The target is a putative pseudouridine methyltransferase from Vibrio atlanticus.

Target sequence: MRSFVLRARAAPTESKLILEGVGQDAHTEILAHTLMNTIFVAQSHRENVTVHLVLESTKDFSRTITFDSNEITNIGGFHESALLSAVVRAVDASQGMIKEQTRQVEPGITVRTMSFEKLVKELAEDHQLYMMDKKGDFIRDAEIAENPCFLLTDHIPMPKKSYNSLKRLGTEKISLGPNMLFASQCVVLINNELDVRGF

Starting minibinder sequence: SDEDEEDEAVYNDLLKYIRDGSVTYDELKKKYGEDNDIIIDFAEWALKNMGIKIAIKLVRDYFFYDEDDDDRR

Backbone model:
């Protein structure tokens, strides 16, 4: 069982703005690239993978879109446009939701009006949280728990208070090497290490 | 608090770096790098890719973000 959270601080919660953000300052293509590289392999899709995309560029509530690899049935393809369309459908389904609501969009796709902070507090109850940090234990040497949850960001760092809060939740630091990597590159390296170990 | 005073010192030196380079990247890393690597490296990246005005705004948001703002939720 593997869980991933992308905190997309620049990603908007309106479908038009998501589509307009591809290749622009919001870099909304990261949503699709993270899904592609987390859930899919060349000929199939992974089982027992959960991905949470937290879209934070909003006037009302953050949207947490959860993808369950065991239940997804209607993505339409493994390419950027199909994956981004799935995100768009979840965002569209979320319009008019009030604070802390949950709505099933499609099989394997759920949207919540839920902040990153509340999501990670919930996950910490039954997951070991890991964050990417060049000063952390190198992933090949790290002891990784049975139910790991890996925390990723877009190009905008989390507020300092968020890092302090994650530390208090028992989040451990993992290095993937000396370079700062895109979230999509991080998930490839994490998944490959876990595959090699038989997770 | 002492943590708030340290944060203000880091923030002010980051602004000097971004605005005119009167504090250098190497000086920031030497002085603050143990606990502030993330924001120092981000400031350098933001300055190079987004310019002075946006870099200052993002650095300010890092230190002084208010999660309880009902208007932003």

All structures and binding effects here are model predictions, and experiments might show something different.

The first variant combines Phe42Tyr and Arg72Asp. Binder Phe42, in helix 2, rests against target Pro157, while Arg72, in helix 4, grazes target Thr58 and Asp60. The pair is predicted to destabilize the complex, so the starting design remains the reference, the best design so far. The binder shifts: Tyr42 also reaches target Met180 and Asp72 pairs with target Lys99, but binder Trp45 leaves target His155. That lost packing may outweigh the gains.

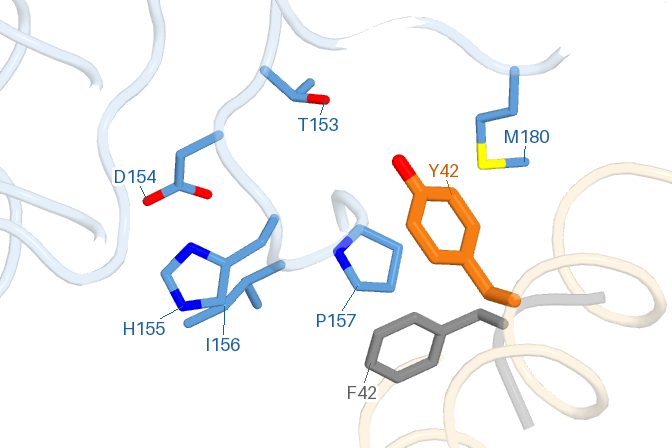
Phe42Tyr, with the old side chain gray, the new one orange, and target residues Thr153 to Pro157 and Met180 blue. Only one of the repeated predictions is pictured each time, with dashes for its possible hydrogen bonds; the text follows the consensus of the predictions, so the two can differ.

Ile38Leu, Leu58Phe and Tyr62Glu alter helices 2 and 3. Ile38 touches target Tyr163, Leu58 brushes target Ile156, and Tyr62 lies against target Pro159, Lys160 and Tyr163, sharing a backbone hydrogen bond with Lys160. This variant is predicted to destabilize the complex greatly, and no reliable binding arrangement emerges. Replacing a well-packed ring with a carboxylate is a plausible cause, though the three effects cannot be separated.

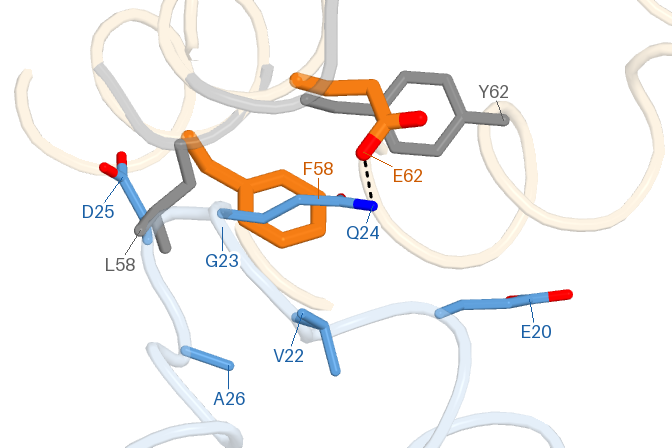
Tyr62Glu and Leu58Phe, with the old binder overlaid on the new pose, near target Glu20 and Val22 to Ala26.

Glu3Tyr changes a helix 1 residue with no lasting target contact, and Met50Leu a helix 2 residue that skims target His155. Predicted stability is essentially unchanged, and neither is kept. In a shifted pose, Tyr3 hydrogen-bonds to target Asn164, while Leu50 and binder Trp45 lose touch with His155. The gains and losses may cancel.

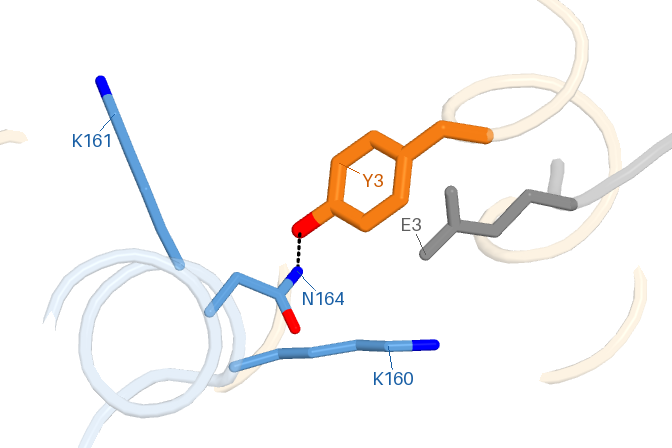
Glu3Tyr beside target Lys160, Lys161 and Asn164.

The next variant carries Ala9Lys, Lys29Glu and Phe42Tyr. Of the old residues, only Phe42 steadily touches the target, at Pro157. Together the substitutions are predicted to stabilize the complex, and all three enter the reference. Glu29, in helix 2, forms a salt bridge with target Lys135. Tyr42 hydrogen-bonds to the backbone of target Asp154 and nestles among His155, Ile156, Pro157 and Met180. Lys9, in helix 1, finds no partner. The new contacts look complementary, but this variant cannot show which substitution matters.

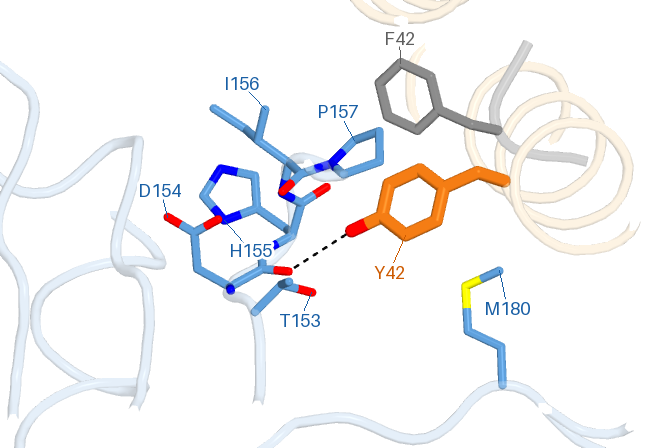
Phe42Tyr among target Thr153 to Pro157 and Met180.

Ile38Asp and Phe63Tyr replace an isoleucine lying against target Asp133 and Tyr163 and a helix 3 phenylalanine touching target Lys160. Destabilization is predicted, and the reference stands. Tyr63 keeps its contact, but Asp38 loses the packing and sits near the similarly charged Asp133. Repulsion could explain why the binder shifts and its Glu29 loses the bridge to target Lys135.

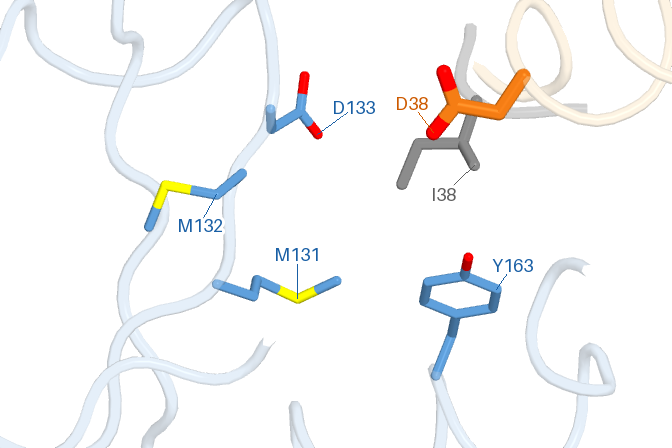
Ile38Asp near target Met131, Met132, Asp133 and Tyr163.

Glu27Asp, Asp37Glu and Glu67Asp change side-chain length while preserving charge. Glu27 and Glu67 have no steady partners in the reference; Asp37, in helix 2, touches target Lys135 close to target Asp133. The set is predicted to destabilize the complex and is dropped. Glu37 bridges to target Lys134 and Lys135, and Asp67 to target Lys161, yet binder Glu29 loses Lys135 and binder Tyr42 loses target Met180. The longer acid at 37 may compete for a lysine that was already engaged.

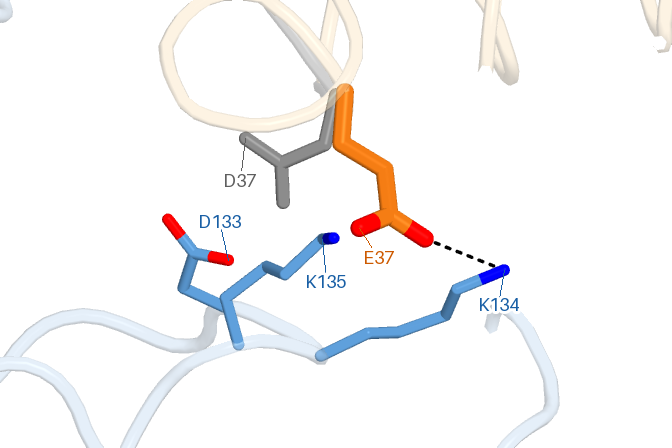
Asp37Glu beside target Asp133, Lys134 and Lys135.

Glu29Lys and Tyr42Phe restore two starting residues, removing the acid paired with target Lys135 and the hydroxyl of the ring beside target Asp154. The complex is predicted to be about as stable as before, so the reference keeps Glu29 and Tyr42. Lys29 has no partner and Phe42 retains only target Ile156 and Pro157, but the pose shifts and binder Glu34 and Asp37 engage Lys135, perhaps compensating. Since this variant differs from the start only by Ala9Lys, the earlier gain apparently does not require Glu29 or Tyr42, and the contacts leave it unexplained.

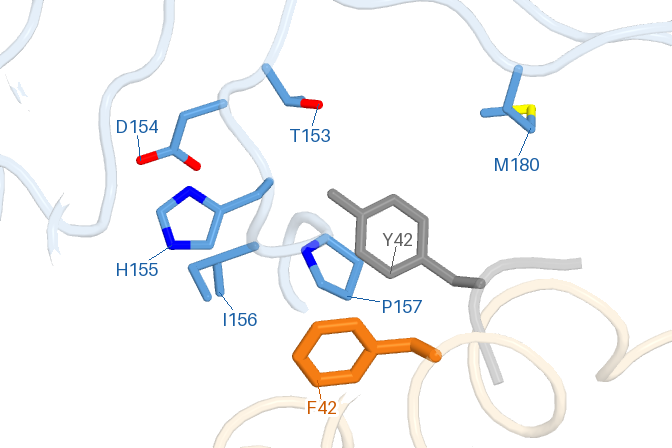
Tyr42Phe with target Thr153 to Pro157 and Met180.

Lys57Glu, in helix 3, and Asp66Asn, in the following loop, change residues with no persistent target contact. They are predicted to stabilize the complex and are carried forward. Neither new residue engages the target, but binder Asp61 gains a salt bridge with target Arg9. Altered charges around Asp61 may indirectly favor that pairing.

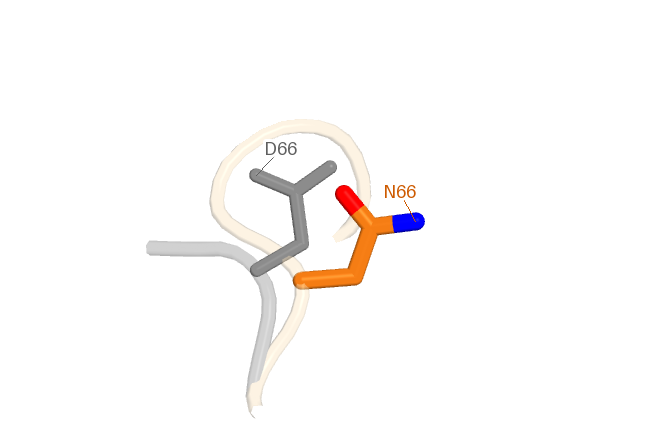
Asp66Asn, with no target residue near enough to draw.

Glu29Trp and Tyr42Met come next. In the current reference, Glu29 pairs with target Lys134 and Lys135, while Tyr42 hydrogen-bonds to target Thr153 and Asp154 and contacts His155, Pro157 and Met180. A large destabilization is predicted. Trp29 merely leans on Lys135, Met42 keeps only Pro157 and Met180, and binder Trp45 leaves His155. Given that lysine and phenylalanine were tolerated together here, the likelier causes are added bulk at 29 or the missing ring at 42.

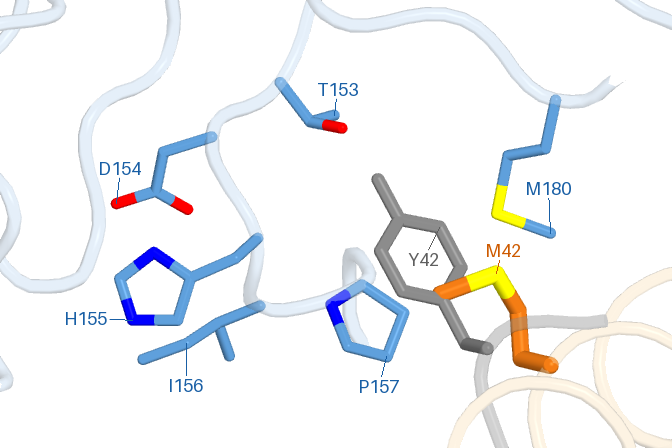
Tyr42Met against target Thr153 to Pro157 and Met180.

Glu44Lys reverses a helix 2 charge with no target partner, and Arg72Asn shortens a residue lightly touching target Thr58, Asp60 and Phe61. This pair is predicted to destabilize the complex. Lys44 stays unengaged, and Asn72 only grazes target Asp60, Phe61 and Lys99. The cost may arise elsewhere, as binder Trp45 loses target His155 and Met180, and binder Tyr42 trades its bond to target Thr153 for one to the His155 backbone.

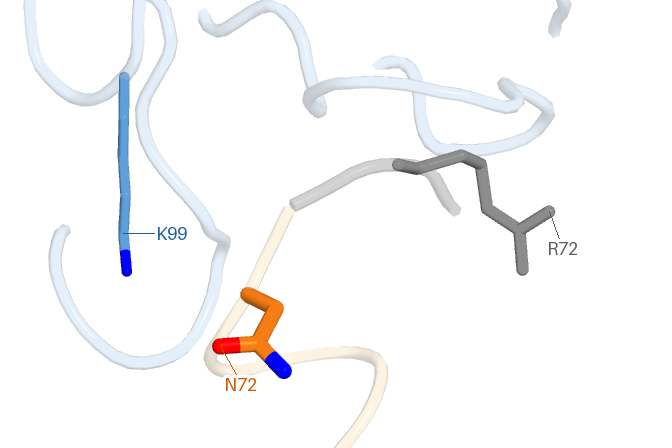
Arg72Asn near target Lys99, with the old binder superimposed on the new pose.

Glu44Lys is then paired with Ala46Gly, another helix 2 site lacking steady target contact. Little change in stability is predicted, and the reference is retained. Neither new residue engages the target; binder Asp41 gains contact with target Met180 as binder Trp45 loses it. The result hints that Arg72Asn caused the preceding loss, unless Gly46 offsets a cost of Lys44.

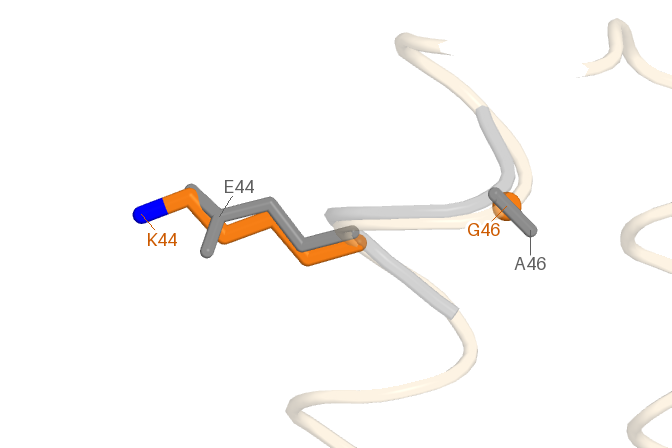
Glu44Lys and Ala46Gly, with no target residue within drawing distance.

Asp37Arg and Tyr65Gln replace the acid touching target Lys135 and a loop ring resting on target Pro159. They are predicted to destabilize the complex severely, leaving the binder without a dependable placement. Arginine could be repelled by target Lys134 and Lys135, and glutamine lacks a ring to stack on proline; either or both may be responsible.

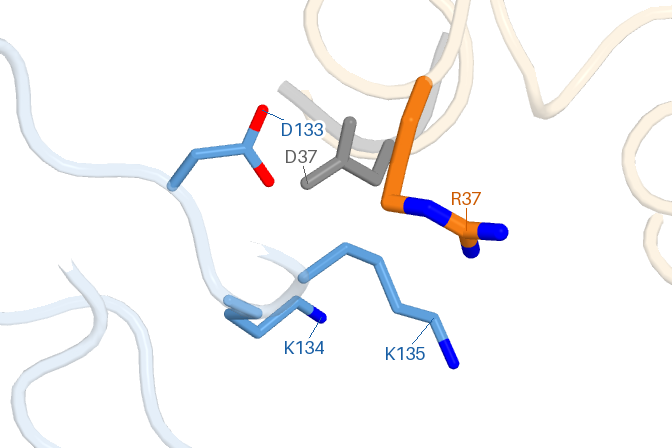
Asp37Arg with target Asp133, Lys134 and Lys135.

Another variant joins Asp37Glu, Asp61Asn and Arg72Asp. Asp37 touches target Lys135, Asp61 pairs with target Arg9, and Arg72 skims the target loop around Asp60. The prediction is a strongly destabilized complex. Glu37 again takes target Lys134 and Lys135 as binder Glu29 loses them, Asn61 holds Arg9 by only a hydrogen bond, and Asp72 pairs with target Lys99. The new salt bridges apparently fail to repay those given up.

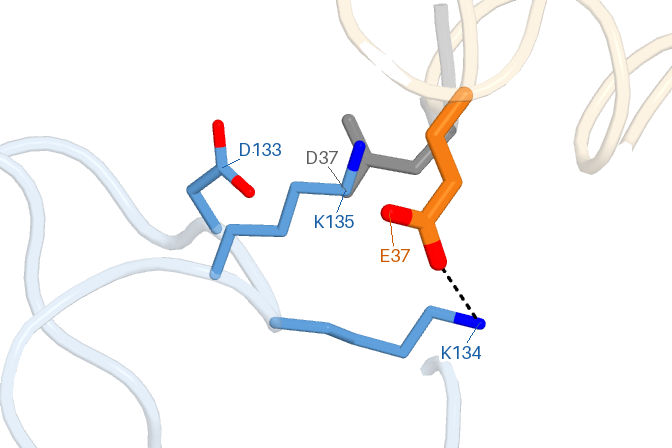
Asp37Glu next to target Asp133, Lys134 and Lys135.

Ala46Gly and Ile54Ala trim side chains in helices 2 and 3, neither in steady contact with the target. The variant is predicted to stabilize the complex and becomes the reference. No contacts are gained or lost, so the interface offers no explanation. The earlier neutral variant containing Gly46 points toward Ala54, but neither substitution is tested alone.

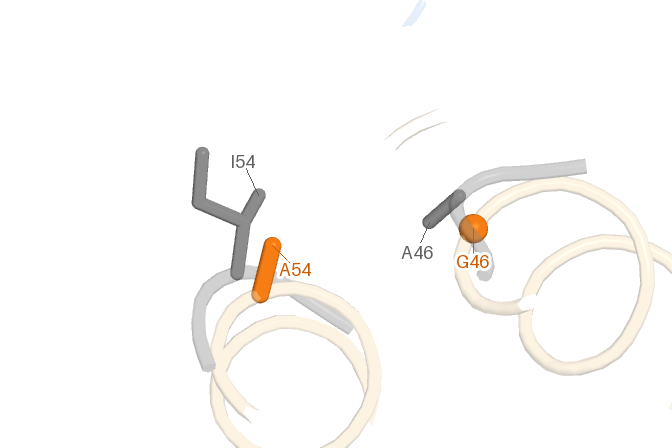
Ala46Gly and Ile54Ala, with no target residue close enough to show.

Asp37Gln neutralizes the residue beside target Lys135, while Arg72Asn and Arg73Ile alter the binder's tail. Arg72 now hydrogen-bonds to the backbone of target Thr58; Arg73 pairs with target Glu56 and shares a backbone hydrogen bond with target Ser62. The three are predicted to destabilize the complex. Gln37 still touches Lys135, Asn72 meets target Asp60, and Ile73 hydrogen-bonds through its backbone to Glu56 and Ser62. Losing the Glu56 salt bridge, and another between binder Asp41 and target Lys134, may explain the decline.

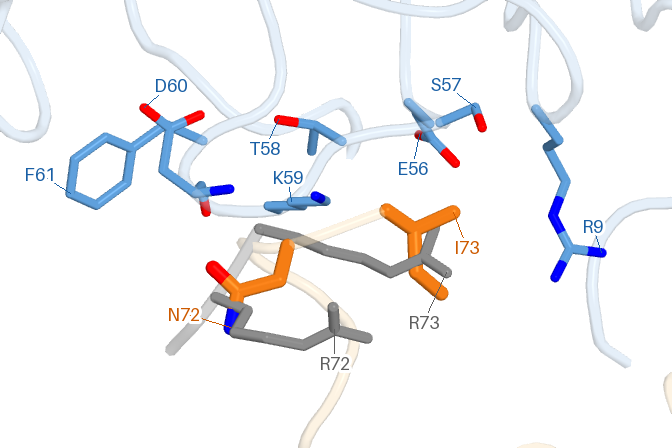
Arg73Ile and Arg72Asn near target Arg9 and Glu56 to Phe61, with the old binder overlaid on the new pose.

Ile38His and Arg72Ile replace the side chain lying against target Asp133 and Tyr163 and the one bonded to target Thr58. This variant is predicted to destabilize the complex greatly. His38 retains only Tyr163, Ile72 settles against target Phe61, and binder Glu29 loses both lysine bridges. A poorer fit at 38 and the lost hydrogen bond at 72 may both contribute.

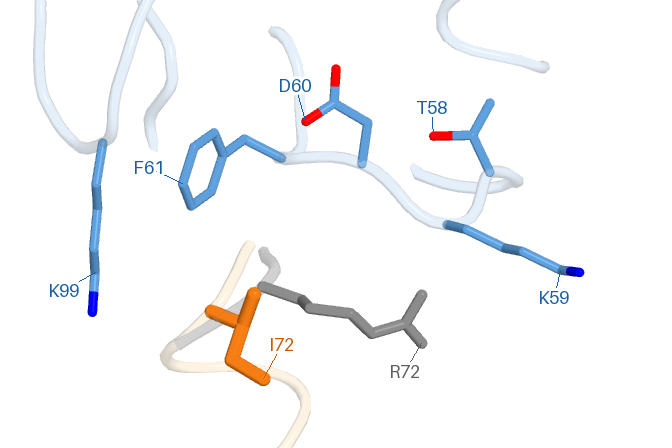
Arg72Ile beside target Thr58 to Phe61 and Lys99.

The best design overall carries Ala9Lys, Lys29Glu, Phe42Tyr, Ala46Gly, Ile54Ala, Lys57Glu and Asp66Asn. Its complex is predicted to be far more stable than the starting one, with moderate confidence in the modelled interface.

Final sequence: SDEDEEDEKVYNDLLKYIRDGSVTYDELEKKYGEDNDIIIDYAEWGLKNMGIKAAIELVRDYFFYNEDDDDRR

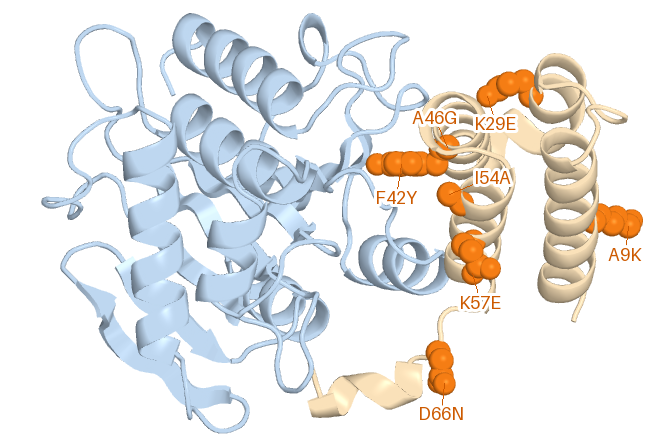
The whole final complex, with the target pale blue, the binder pale orange, and side chains that differ from the start as orange spheres.

The predictions favor a binder that covers the target's His155 to Tyr163 stretch with aromatic and nonpolar side chains: tyrosine or phenylalanine at binder position 42, together with Trp45, Tyr62, Tyr65, Ile38 and Leu58. Around this core they favor matched charges, with binder Asp7 facing target Lys160, Asp61 facing target Arg9, and Asp41 and the replaceable Glu29 facing the target's Lys134 and Lys135 pair. They also prefer a short acid at 37, and arginines at 72 and 73 along the target's Glu56 to Ser62 loop.

The predictions disfavor variants with polar replacements at 38, nonaromatic residues at 42, 62 or 65, or substitutions of Asp37 or Arg72, although each was tested only alongside other changes. An added salt bridge is no assurance of better predicted binding, especially if it displaces another. Positions outside the interface also deserve attention, since every predicted improvement includes at least one.